Our target was a bacterial cytotoxin, with this sequence: MYKLKVPNDIAELIRNMHPYLKKKVRASLQTILSDPYSGKALKDELADLRSFRVGRFRVIYRISDQKLIEIVAIGPRENIYEETFRLLKRK

The starting binder was an antibody Fv: VH: QVQLVQSGAEVKKPGASVKVSCKASGYTFTLYFIHWVRQAPGQGLEWMGRIYPYSGSTKYAPRLQDRVTMTRDTSTSTVYMELSSLRSEDTAVYYCARSDLFKVGDEPPKFYWGQGTTVTVSS VL: DVVMTQSPLSLPVTLGQPASISCKSSQSLLDDDGDTQLNWFQQRPGQSPRRLIYKASNRASGVPDRFSGSGSGTDFTLKISRVEAEDVGVYYCMQDLEGLSTFGQGTRLEIK

Let's look at the site. The heavy chain covered a largely nonpolar patch formed by target L13, M17, L21, F57 and P76. Beside it lay the target's basic R53, R56, R58 and R77, partly met by light-chain aspartates, and a polar stretch including E78, N79 and E83.

I'll call binder residues heavy or light, and all others belong to the target. Numbering runs sequentially along each chain. Nothing was assayed; every structure and every effect on binding was a model's prediction.

We begin with heavy S55→D, in CDR-H2, where the serine had hydrogen-bonded to E83. Modeling suggested that the binder lost affinity. The aspartate still touched E83 but made no hydrogen bond to it, and the neighboring negative charges probably repelled each other.

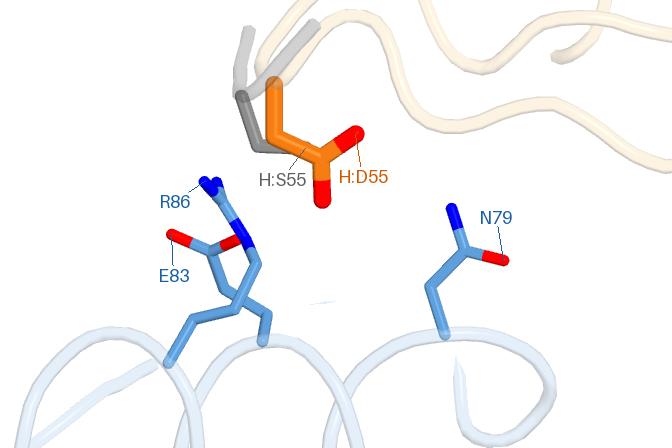
Heavy S55→D is shown with target N79, E83 and R86, the old side chain in gray, the new one in orange and the target residues in blue. Each close-up shows one of several predicted models, with close polar atoms joined by dashes; a bond that most other predictions lack is treated as absent in the text.

The next mutant was heavy R50→K + light D33→L. The arginine had hydrogen-bonded to N79, and the aspartate had formed salt bridges with R53, R58 and R77. Predicted affinity turned out far lower. The complex could not be modeled reliably, so lost charge pairing was only a plausible explanation.

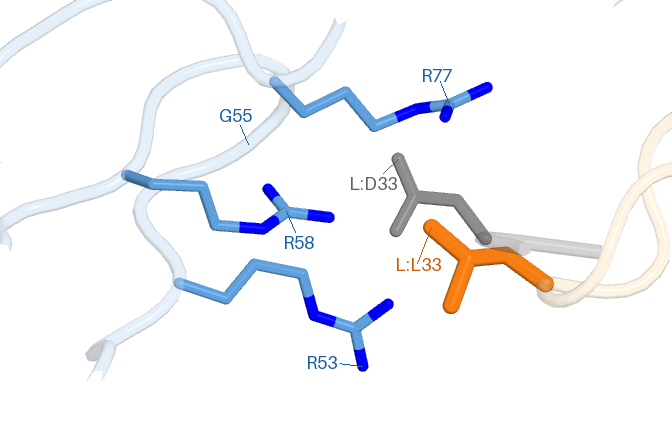
Light D33→L is laid onto the earlier design's pose, beside target R53, R58 and R77.

In heavy Y54→F + light D96→L, the tyrosine had rested against L13, while the aspartate had only grazed R56. This mutant was expected to bind much more weakly than the working design. The phenylalanine kept the L13 contact, the leucine found no stable partner, and heavy V104 lost Y20. Removing an acid near R56 may have hurt, though the missing hydroxyl could also have mattered.

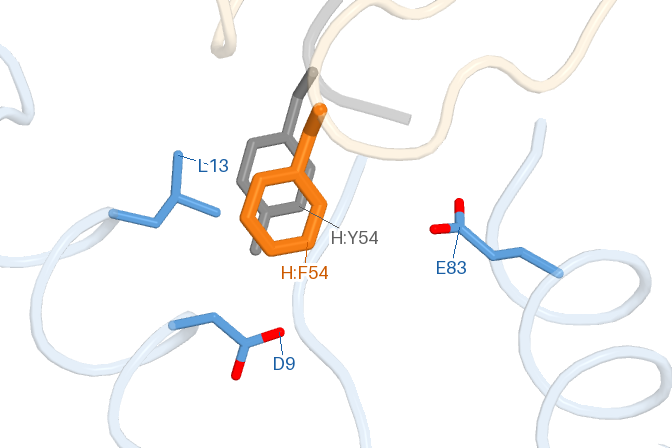
Heavy Y54→F appears with target D9, L13 and E83.

Heavy L101→W changed a CDR-H3 leucine nestled against R56, F57 and P76. The replacement was predicted to impair binding severely. Tryptophan reached the same residues, but heavy V104 again lost Y20, suggesting that the bulky ring disturbed the loop's fit.

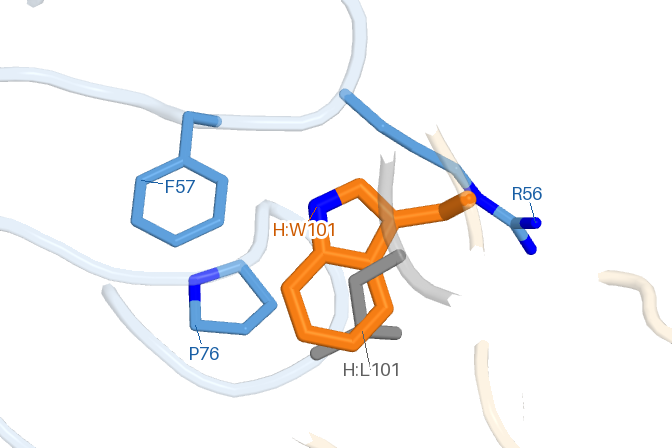
Heavy L101→W is drawn with target R56, F57 and P76.

Then came heavy K59→F + light D31→K. The original lysine had brushed E78 and E82, and the aspartate had made a salt bridge with R77. Modeling suggested a large loss of affinity. No dependable pose emerged, but a positive charge facing R77 was a reasonable suspect. The starting antibody remained the working design.

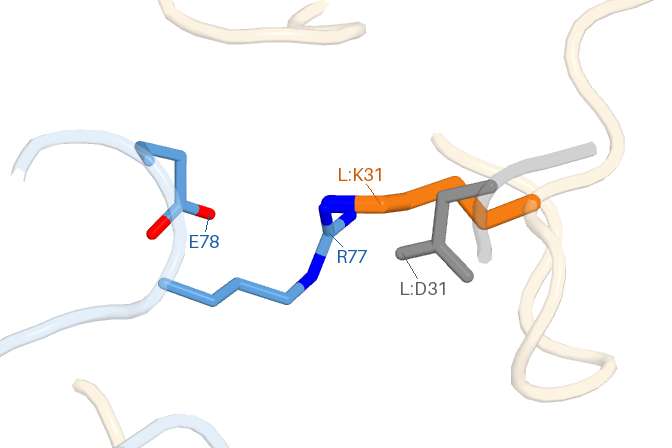
Light D31→K is superimposed on the earlier design's pose, with target R77 and E78.

Heavy F33→Y added a hydroxyl to a CDR-H1 ring lying against P76, E78 and N79. Computed affinity came out higher, and this became the working design. Tyrosine preserved the packing and hydrogen-bonded to E78 and N79, so it probably helped by satisfying polar groups already at the ring's edge.

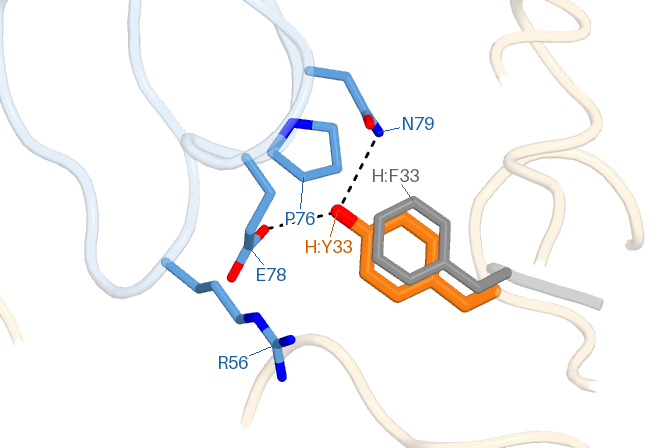
Heavy F33→Y is shown among target R56, P76, E78 and N79.

Now consider heavy Y32→H + heavy F102→Y. The old tyrosine had scarcely reached H18, while the phenylalanine had leaned on H18 and L21. The mutant was expected to bind more strongly, and both replacements were carried forward. Heavy H32 made no lasting contact, heavy Y102 touched H18, L21 and F57, and heavy L31 picked up L13. Snugger packing may have helped, but neither replacement could be credited alone.

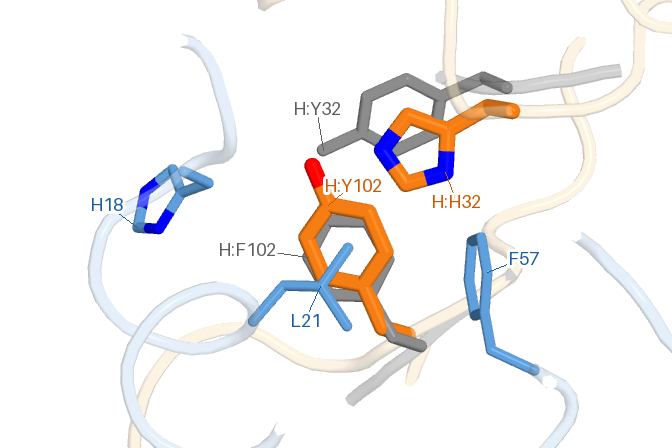
Heavy Y32→H + heavy F102→Y is shown with target H18, L21 and F57.

Heavy T28→V altered a CDR-H1 threonine in glancing contact with N16. By prediction it made little difference to binding, and it was not kept. Valine merely skimmed N16 and H18, presumably too peripheral to matter.

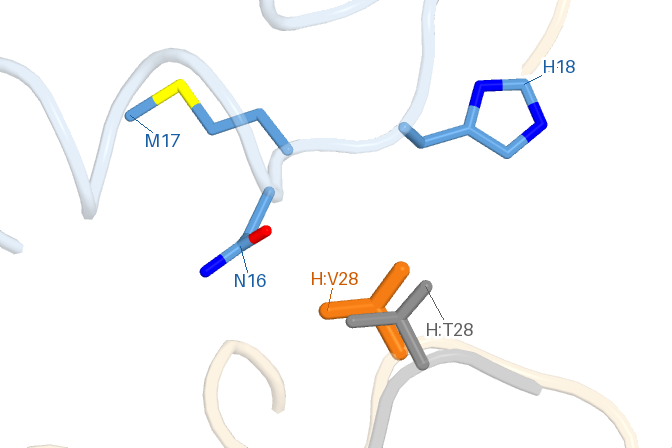
Heavy T28→V appears beside target N16, M17 and H18.

Heavy L101→Y + heavy G105→M changed the leucine on R56, F57 and P76, along with a glycine just within reach of Y20. Modeling suggested that affinity fell sharply. There was no trustworthy pose to inspect, although either larger side chain might have crowded CDR-H3.

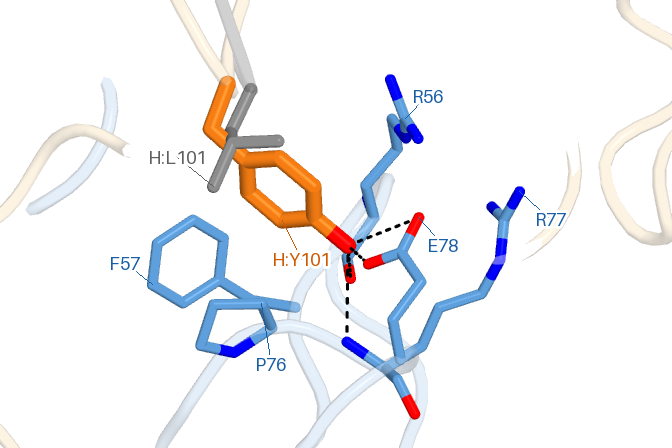
Heavy L101→Y is drawn with target R56, F57, P76, R77 and E78.

In heavy Y33→R + light Q37→L, the tyrosine had contacted P76 and hydrogen-bonded to E78 and N79, while the glutamine had lightly touched R77. Predicted affinity turned out much lower. The new arginine formed a salt bridge with E78 but lost P76 and sat near R56, and the leucine made no consistent contact. Repulsion and lost packing may have outweighed the bridge, with the light-chain contribution unresolved.

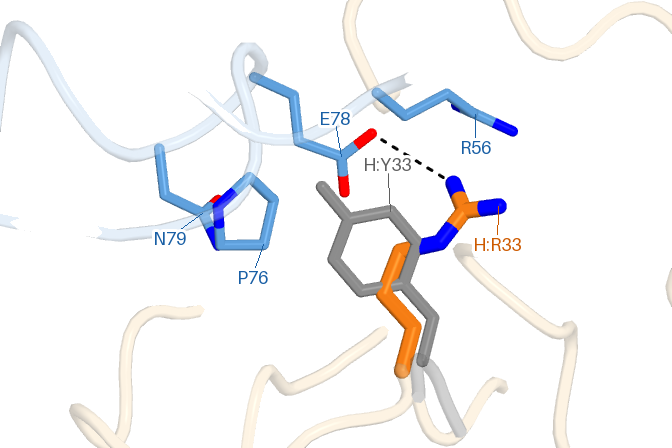
Heavy Y33→R appears among target R56, P76, E78 and N79.

Next was heavy Y52→R + heavy G105→L. The tyrosine had lain against P76, and the glycine had grazed Y20. Far weaker binding was expected of this mutant. It could not be placed on the target with confidence; perhaps P76 needed its aromatic partner, or the loop needed glycine's flexibility.

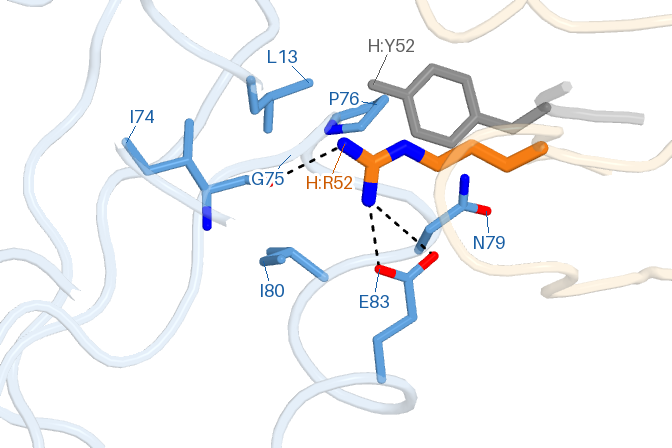
Heavy Y52→R is shown with target residues including L13, P76, N79 and E83.

Heavy T30→K + heavy S99→E changed residues in CDR-H1 and CDR-H3, neither of which had held a stable contact. The pair was predicted to improve binding and entered the working design. The lysine still had no regular partner, but the glutamate formed a salt bridge with R56. Light D35 also paired with R53, and heavy S57 hydrogen-bonded to E83. Better charge matching was a likely reason, although the replacements were never separated.

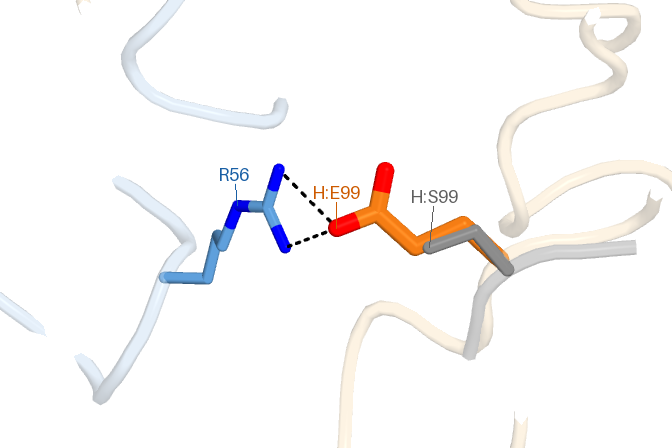
Heavy S99→E is drawn with target R56.

Heavy L101→Q put an amide where leucine had met R56, F57 and P76. Modeling suggested a steep drop in affinity. Glutamine retained only F57, and light D96 lost a salt bridge to R56. Taken with the larger residues tried here, this suggested that both leucine's size and its nonpolar character mattered.

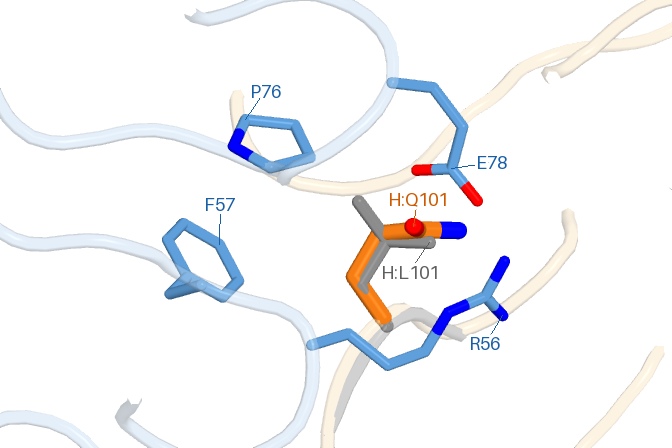
Heavy L101→Q appears with target R56, F57, P76 and E78.

Heavy Y33→H replaced the ring that now touched P76 and hydrogen-bonded to E78. Computed affinity was essentially unchanged, so tyrosine stayed. Histidine gave up P76 but contacted E78 and hydrogen-bonded to N79. Apparently either hydrogen-bonding ring could serve.

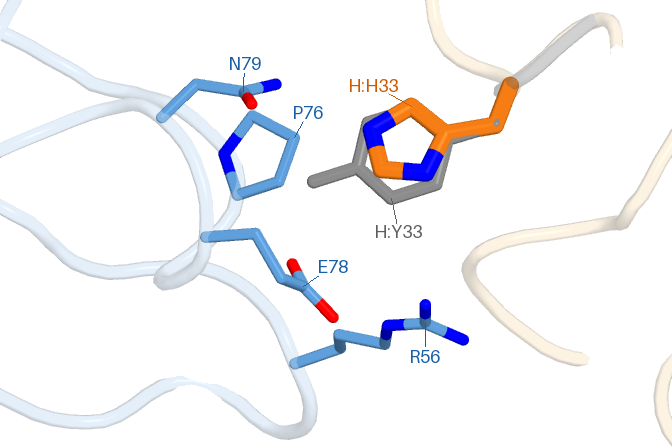
Heavy Y33→H is shown beside target R56, P76, E78 and N79.

In heavy R50→L + heavy Y52→M, the arginine had hydrogen-bonded to N79 and the tyrosine had covered P76. The pair was predicted to impair binding greatly. No reliable structure resulted, but leucine's side chain could not have supplied that hydrogen bond, and methionine may have been a poor substitute for a flat ring.

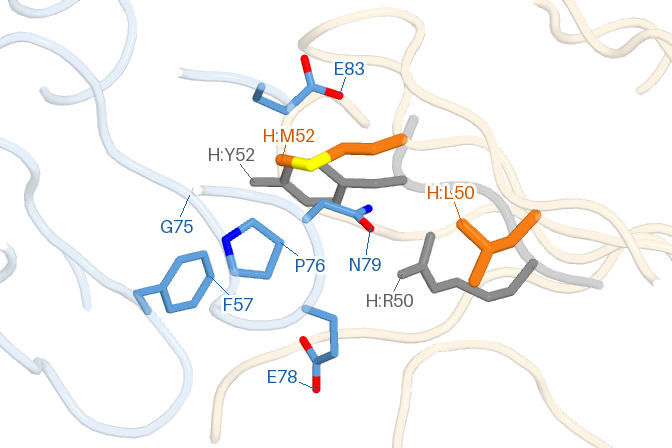
Heavy R50→L + heavy Y52→M is drawn with target residues including P76, E78 and N79.

Heavy E99→D + heavy Y102→F shortened the acid paired with R56 and removed the hydroxyl from the ring on H18, L21 and F57. This mutant was expected to bind more weakly than the working design and was set aside. The salt bridge and the ring's packing both survived, so the contacts did not explain the decline.

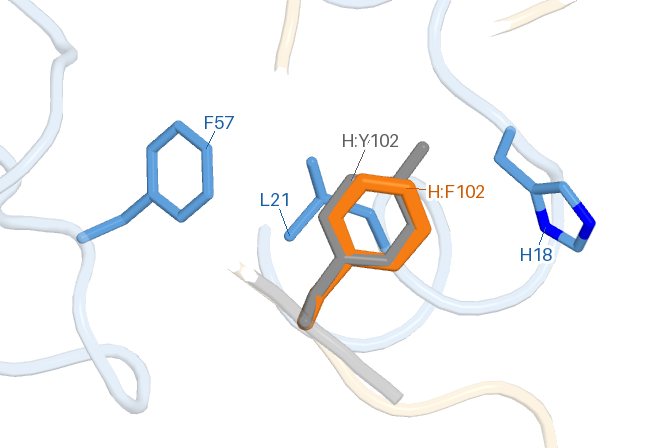
Heavy Y102→F appears with target H18, L21 and F57.

The best design overall therefore carried heavy T30→K + heavy Y32→H + heavy F33→Y + heavy S99→E + heavy F102→Y. Its interface was modeled with confidence, and it was predicted to bind far better than the starting antibody.

This was its sequence: VH: QVQLVQSGAEVKKPGASVKVSCKASGYTFKLHYIHWVRQAPGQGLEWMGRIYPYSGSTKYAPRLQDRVTMTRDTSTSTVYMELSSLRSEDTAVYYCAREDLYKVGDEPPKFYWGQGTTVTVSS VL: DVVMTQSPLSLPVTLGQPASISCKSSQSLLDDDGDTQLNWFQQRPGQSPRRLIYKASNRASGVPDRFSGSGSGTDFTLKISRVEAEDVGVYYCMQDLEGLSTFGQGTRLEIK

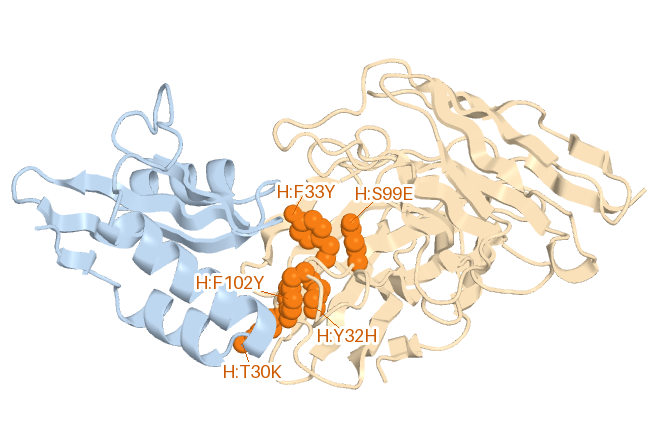
The whole final complex is shown with the target in pale blue, the binder in pale orange and the side chains that differ from the start as orange spheres.

So what did this target want from a binder? On the nonpolar patch, the predictions favored leucine at heavy 101 against F57 and P76, flanked by aromatic rings: heavy Y52 on P76, heavy Y54 on L13, and heavy Y102 on H18, L21 and F57. At heavy 33 they favored a ring able to hydrogen-bond to E78 or N79, either tyrosine or histidine.

Around that core, they favored designs with acids facing the target's arginines: light D31, D33 and D35 toward the cluster of R53, R58 and R77, and heavy E99 and light D96 toward R56. The preferred designs also kept hydrogen bonds from heavy R50 to N79 and from heavy S55 to E83.

The clearest things to avoid, going by the predictions, were a bulky or polar residue at heavy 101 and an acid at heavy 55. Removing light-chain acids, replacing heavy R50 or Y52, putting arginine at heavy 33 and enlarging heavy G105 were also disfavored, though each of those warnings rested only on paired replacements.